# Reshaping a nanobody against a Hoeflea DUF1737 protein

An aromatic phenylalanine sits in a β-strand near the start of the target, a DUF1737 domain-containing protein from Hoeflea. The surrounding site combines strands, helices and loops.

Target sequence: MKLYRFLTGPDDSAFCHKVSLALSKGWQLHGSPSLSFNAATGLMHCGQAVTKEVEGKAYDPDMKLGDQ

The binder, a 125-residue nanobody, began without a reliably modelled pose.

Starting sequence: QVQLVESGGGLVQAGGSLRLACIASGRTFSIDAMAWFRQAPGKEREFVAAILWYAGSTYYGESVKGRFTISRDNAKNTVYLQMNRLKPEDTAVYFCAAGEDGDYWTSKDKLYDFWGQGTQVTVSS

Backbone model:
Amino acid sequence: MKLYRFLTGPDDSAFCHKVSLALSKGWQLHGSPSLSFNAATGLMHCGQAVTKEVEGKAYDPDMKLGDQ
Amino acid sequence: QVQLVESGGGLVQAGGSLRLACIASGRTFSIDAMAWFRQAPGKEREFVAAILWYAGSTYYGESVKGRFTISRDNAKNTVYLQMNRLKPEDTAVYFCAAGEDGDYWTSKDKLYDFWGQGTQVTVSS
């Protein structure tokens, strides 16, 4: 089945490393990254969707997506 | 890997205050949320509080809302739990937990990846 994650983080290299770690585990980029401004904190928030095909399993809402 | 080290537990009289700290080290860029859980003798582990690592949003269990405050210091990779107006029912081992890989926050302990060893909090009447 196909899994989805929406990775988020700051507008710095920490977010790049988070996405790169997911890619290294076999996740694939889905769509363009997003940036949004949080007026309450004054900070930018980055987002990137990633997907992965996982064979031989049914979806379980208690599964840890990052371990797949 | 992420390693979590807790401190600040101890004995306190009812009505008192205590502040727990949890220092994260290692691959901290992958952390999405930090949380505190507690476990009293003979009880299941209970969600206490969570904070989103970068956004800073906070969430609380019903039994502690209004009395406990979770906060963070990102420069020190540290999360705090300020516990005020403590009650004997708050007596438990308190655990720090960290989640990576897209779990913004959850009250389900199974979905947290890294755990501290726990620190005992005892509230005497």

All structures and binding outcomes here were computed, and none was tested experimentally. Numbering is sequential along each chain, and changes always refer to the binder.

## 1. S30T/D103G/D113E

This mutant altered S30 in CDR1 and two CDR3 aspartates, none with known contacts. It was predicted to perform on par with the starting design. Its pose stayed uncertain, and it was dropped.

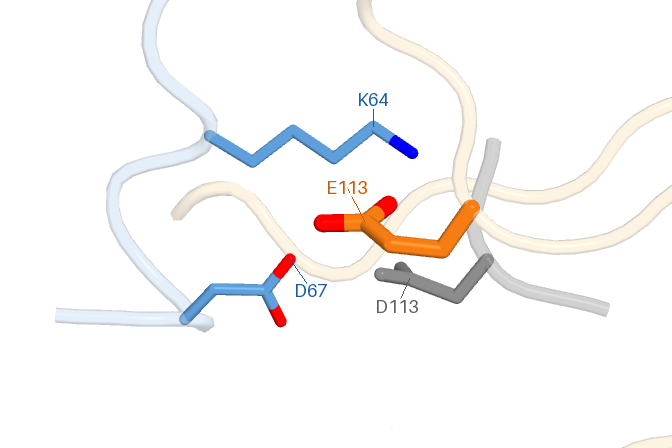
D113E near target K64 and D67, with the old side chain gray, the new one orange and target residues blue. The close-ups each come from a single predicted structure, whose polar contacts are dashed; the text counts only contacts that most of the models share.

## 2. Y54I/D103E/L111V/D113F

These changes replaced a CDR2 tyrosine and three CDR3 residues, again without known partners. Binding was computed to be weaker. With no dependable pose to explain why, the starting design stayed.

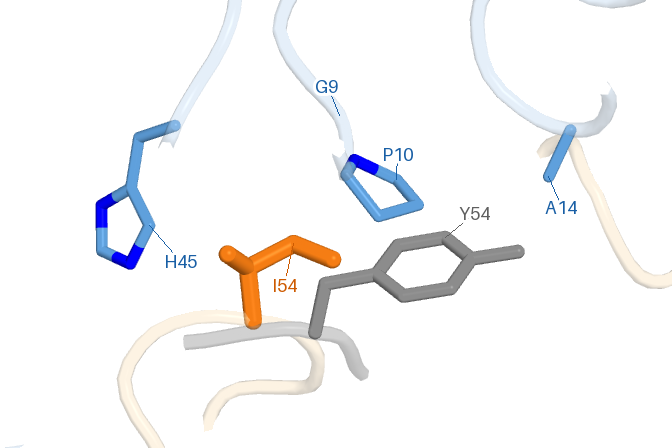
Y54I near target G9, P10, A14 and H45.

## 3. F29Y/I31W/E100Y/D103E

This mutant put aromatics at three positions of the still unplaced loops and lengthened D103. It roughly matched the starting design in predicted binding, found no clear pose and was set aside.

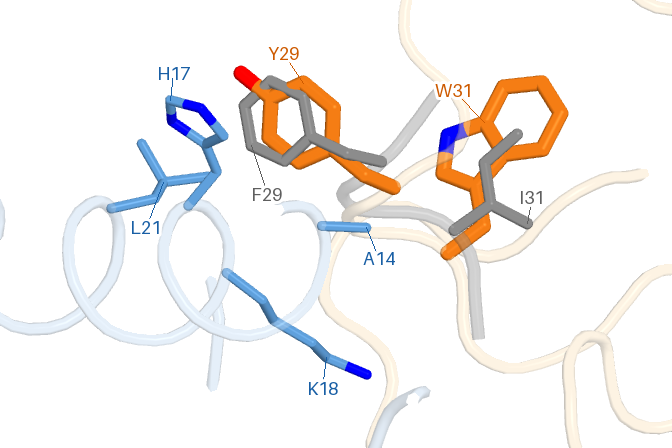
F29Y/I31W near target A14, H17, K18 and L21.

## 4. D101G/D103G/K108R/D113E

All four changes fell in CDR3, whose contacts were still undefined. The prediction was a better binder, and it became the best design so far.

A pose emerged. The backbone of G101 hydrogen-bonded to target R5, and that of G103 to the backbone of target F6. R108 formed a salt bridge with target D62 and a hydrogen bond to the P61 backbone. E113 lay against target K64 and bonded to the G66 backbone.

The glycines may have let the loop approach the strand closely. However, D103G and D113E had not sufficed in mutant 1, and no single change could be credited.

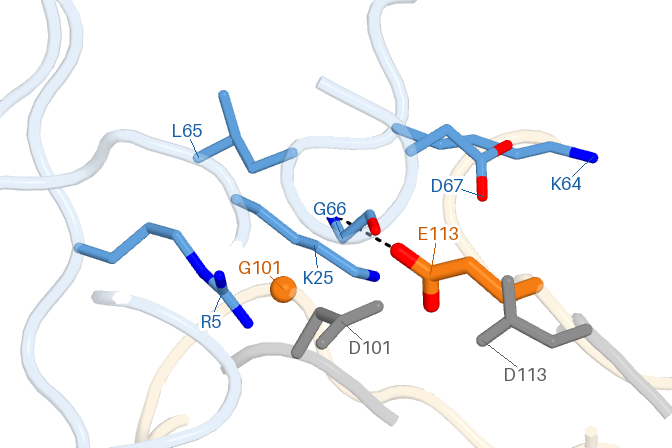
D101G/D113E with target R5, K25 and K64 through D67.

## 5. I31L

I31 hydrogen-bonded to target K18 through its own backbone. With leucine there, predicted binding appeared unaffected. The bond persisted, as expected of a contact that needs no particular side chain, and isoleucine was retained.

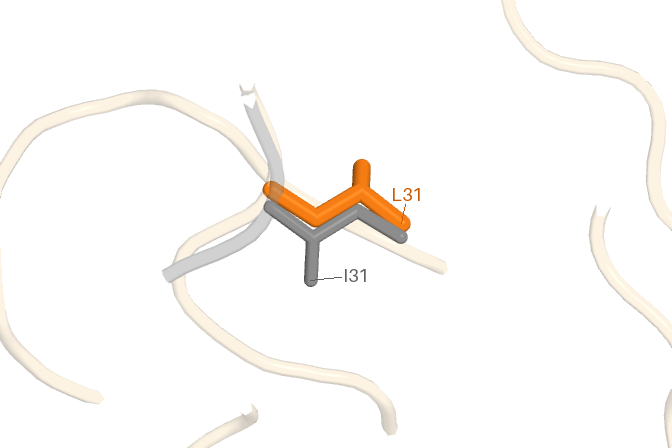
I31L, with no target residue close enough to draw.

## 6. R27A/Y54W/K110E

R27 rested on target L21, near the like-charged K25. Y54 covered target G9 and P10, and K110 paired with target D62. The mutant was predicted to perform far worse than the best design so far.

It lost its defined pose and was discarded. Glutamate could have repelled D62, and tryptophan may have been too bulky, but the effects were not separated.

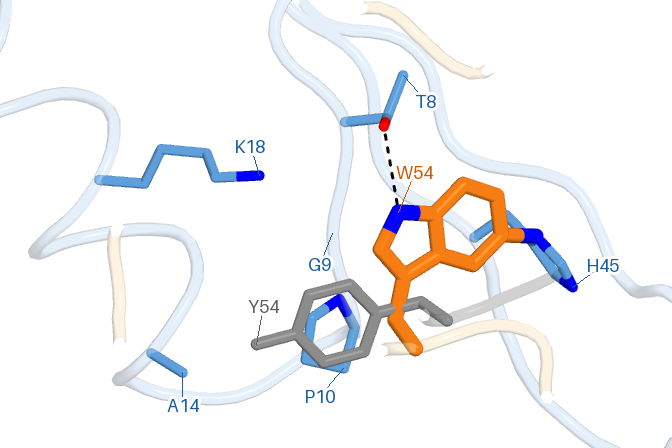
Y54W near target T8, G9, P10 and H45.

## 7. S30V/G102L

S30 grazed target K18 and L21, while G102 brushed target F6. Computed binding was weaker, and the pair was rejected. The pose became uncertain, perhaps because leucine crowded a loop running close to the strand, though valine may also have contributed.

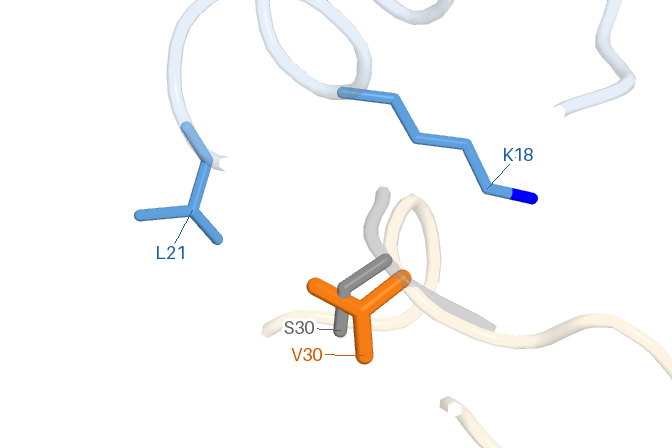
S30V beside target K18 and L21.

## 8. D32E

D32 in CDR1 formed a salt bridge with target K18. The glutamate mutant outperformed the best design so far in predicted binding and replaced it.

E32 kept the bridge, nestled against target L7, T8 and K18, and hydrogen-bonded to both the side chain and backbone of T8. One extra methylene apparently let the same charge reach both helix and strand.

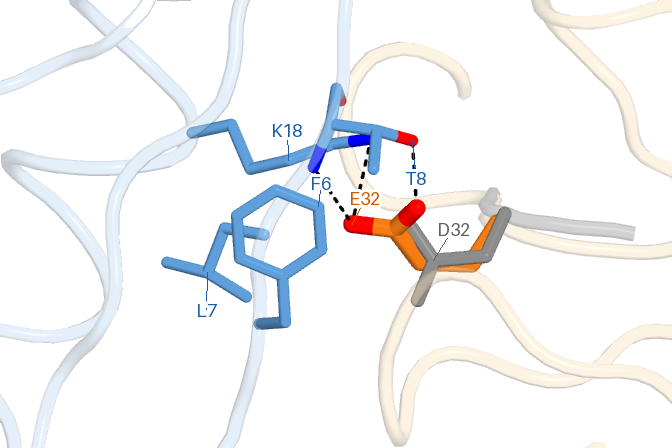
D32E with target F6, L7, T8 and K18.

## 9. E113P

E113 touched target K64 and G66 and bonded to the G66 backbone, although it sat near the acidic D67. Proline gave a far worse predicted binder and was not kept.

No reliable pose remained. Proline lacks a polar side chain and constrains the backbone, which probably outweighed any relief from charge repulsion.

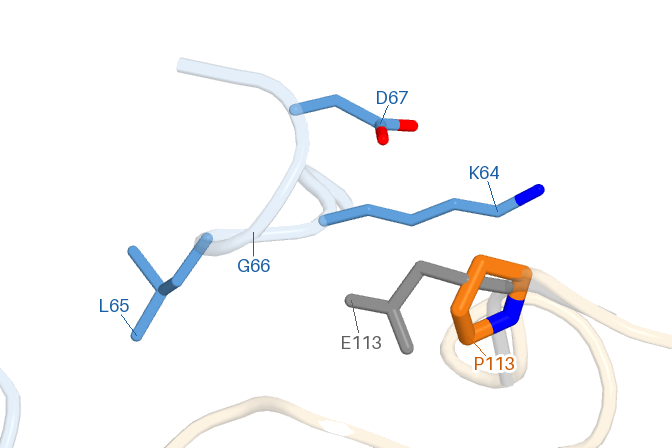
E113P beside target K64, L65, G66 and D67.

## 10. R108I

R108 engaged target D62 and the P61 backbone. With isoleucine, predicted binding appeared greatly diminished, so arginine stayed.

I108 made no lasting contact, and packing was also lost between E32 and target T8 and between E113 and target G66. A short hydrocarbon cannot replace a long cation, and the distant losses suggested that R108 steadied the wider interface.

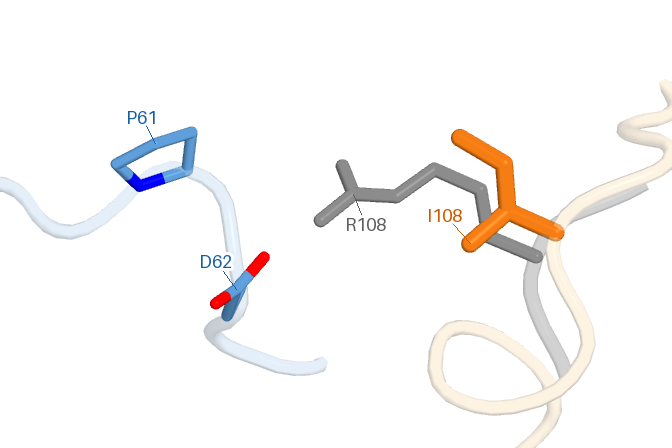
R108I near target P61 and D62.

## 11. S30T/E32D/Y54F

S30 skimmed target K18 and L21, E32 linked target K18 and T8, and Y54 lay over target T8, G9 and P10. This mutant was predicted to perform worse than the best design so far and was dropped.

T30 behaved like serine, and F54 contacted target G9, P10 and L43 through H45. D32 kept only its salt bridge. Given mutant 8, shortening this acid was the likeliest cause.

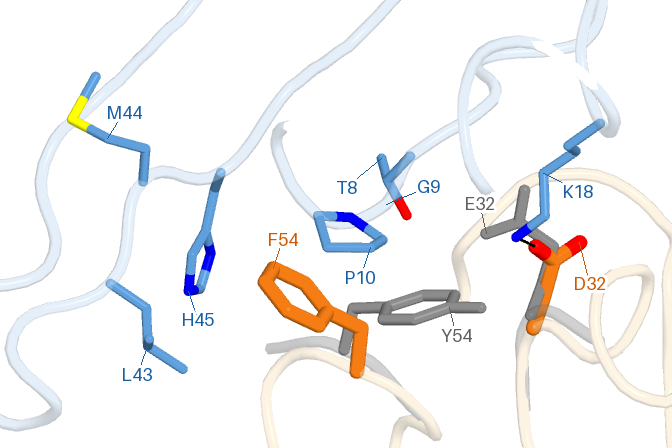
Y54F/E32D with target T8, G9, P10, K18, L43, M44 and H45.

## 12. A55G/G99Y/S107T

A55 lightly touched target H45, while G99 and S107 had no steady partners. Computed binding was tighter, and all three changes were carried forward.

G55 only grazed target L43 and H45, and Y99 and T107 made no stable contact. However, Y54 gained packing against target L43 and M44 and a hydrogen bond to the M44 backbone, while E32 lost some packing. The benefit seemed indirect, perhaps from CDR2 settling differently.

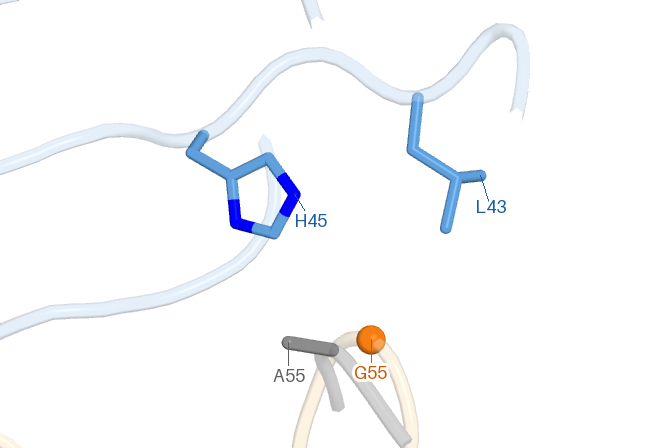
A55G near target L43 and H45, with the old binder laid onto the new pose.

## 13. M34I/L111R

M34 had no regular target contact, and L111 leaned on target D62. The mutant surpassed the best design so far in predicted binding and took its place.

I34 made no steady contact either. R111 stayed against D62 and hydrogen-bonded to the target P61 backbone, while E113 gained contact with target D67. In exchange, R108 lost its P61 bond, K110 its salt bridge and Y112 a backbone bond to target K64. Arginine plausibly suited this acidic loop better than leucine, although M34I may have helped.

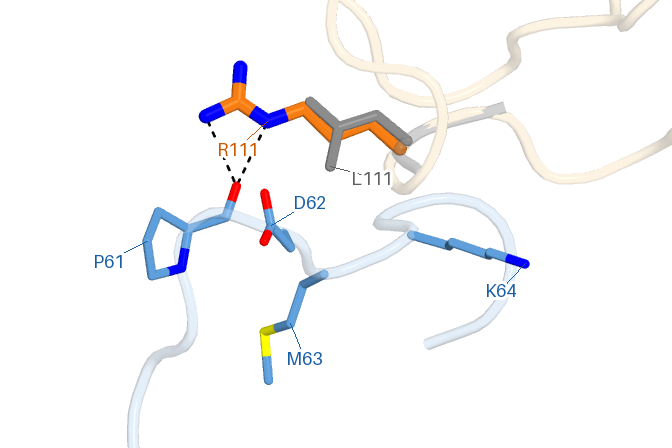
L111R with target P61, D62, M63 and K64.

## 14. F29W/Y54N/G55Q/K110H

F29 lay against target H17, K18 and L21. Y54 spanned target G9, P10 and L43 through H45, with G55 at the edge of that patch, and K110 touched target D62. The prediction was a worse binder, and the changes were discarded.

W29 additionally reached target A14, Q55 hydrogen-bonded to target H45, and H110 still touched D62. N54, however, retained only P10. Losing the ring's broad coverage probably outweighed the gains.

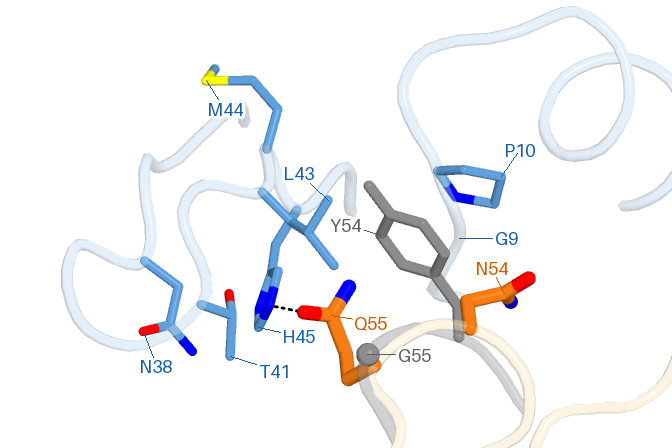
Y54N/G55Q with target G9, P10, L43, M44 and H45.

## 15. G103N/Y104R/E113D

G103 bonded to the target F6 backbone, Y104 rested on target T8, and E113 contacted target K64, G66 and D67. With these changes, predicted binding appeared sharply diminished, and none was kept.

N103 preserved the backbone bond, but R104 scarcely reached T8. D113 lost the packing and the G66 bond yet stayed near D67, suggesting that the shorter acid kept the repulsion without the benefits.

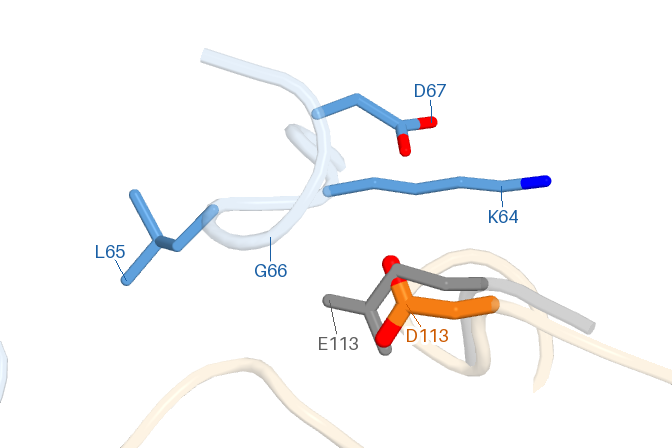
E113D beside target K64, L65, G66 and D67.

## 16. F29S/S30D/G101P/E113D

F29 and, lightly, S30 met the target helix around K18. G101 bonded to target R5, and E113 to target G66. The mutant was predicted to perform far worse than the best design so far and was rejected.

Its pose was unresolved. Removing a ring, stiffening CDR3 and shortening the acid could each have contributed.

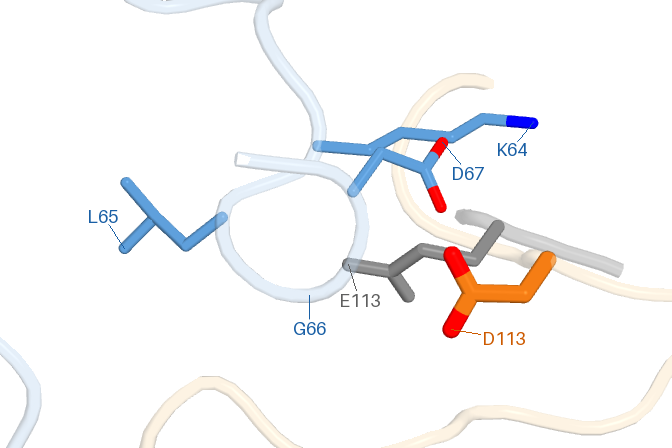
E113D near target K64 through D67.

## 17. I31L/Y104W/R111K

I31 bonded to target K18, Y104 touched target T8, and R111 engaged target P61 and D62. Computed binding was much weaker, so the best design so far stood.

L31 kept its bond, and W104 shifted to target F6. K111 held P61 but no longer lay against D62, although K110 regained its salt bridge. Y54 lost target L43, H45 and its M44 bond. Since I31L had been neutral alone, the other two changes were the likelier causes.

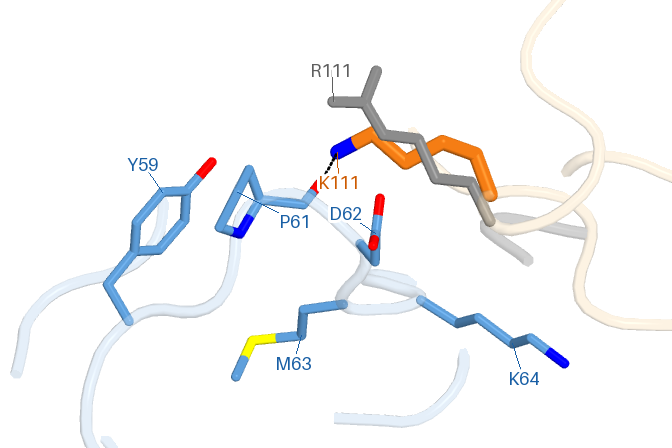
R111K with target Y59 and P61 through K64.

## 18. G101S/R111F

G101 bonded through its backbone to target R5, and R111 engaged target P61 and D62. This mutant fell far short of the best design so far in predicted binding and was dropped.

No dependable pose survived. Serine may have restricted the loop, while phenylalanine offered the acidic patch neither charge nor a side-chain hydrogen bond.

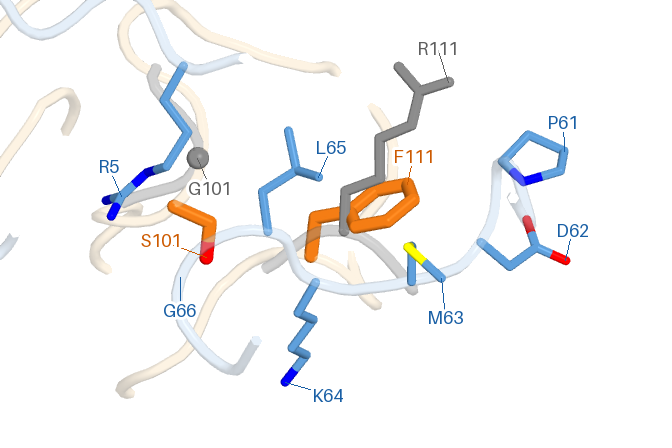
R111F/G101S with target R5 and P61 through G66.

## What the target favors

Mutant 13 was the best overall, with a confidently modelled interface and far better predicted binding than the start. It carried D32E/M34I/A55G/G99Y/D101G/D103G/S107T/K108R/L111R/D113E.

Final sequence: QVQLVESGGGLVQAGGSLRLACIASGRTFSIEAIAWFRQAPGKEREFVAAILWYGGSTYYGESVKGRFTISRDNAKNTVYLQMNRLKPEDTAVYFCAAYEGGGYWTTRDKRYEFWGQGTQVTVSS

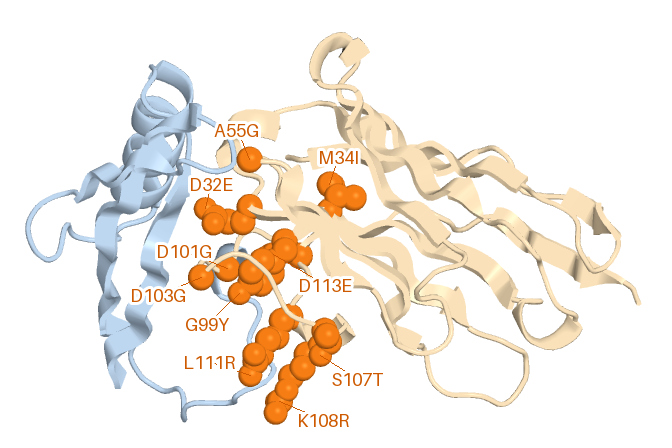
The final complex, with the target pale blue, the binder pale orange and side chains that differ from the start as orange spheres.

The predictions favored long charged side chains: binder E32 linking target K18 and T8, R108 and R111 at target P61 and D62, and E113 along target K64 to D67. Single changes supported E32, R108 and E113 most directly.

Evidence from combined changes favored glycines at binder 101 to 103, beside target R5 and F6. It also favored keeping binder F29 on the target helix, Y54 across target G9, P10 and L43 to H45, and Y104 on target T8.

The models argued against shortening the glutamates, placing hydrophobic or acidic side chains opposite target D62, putting proline at binder 101 or 113, and assuming that a larger ring would fit better.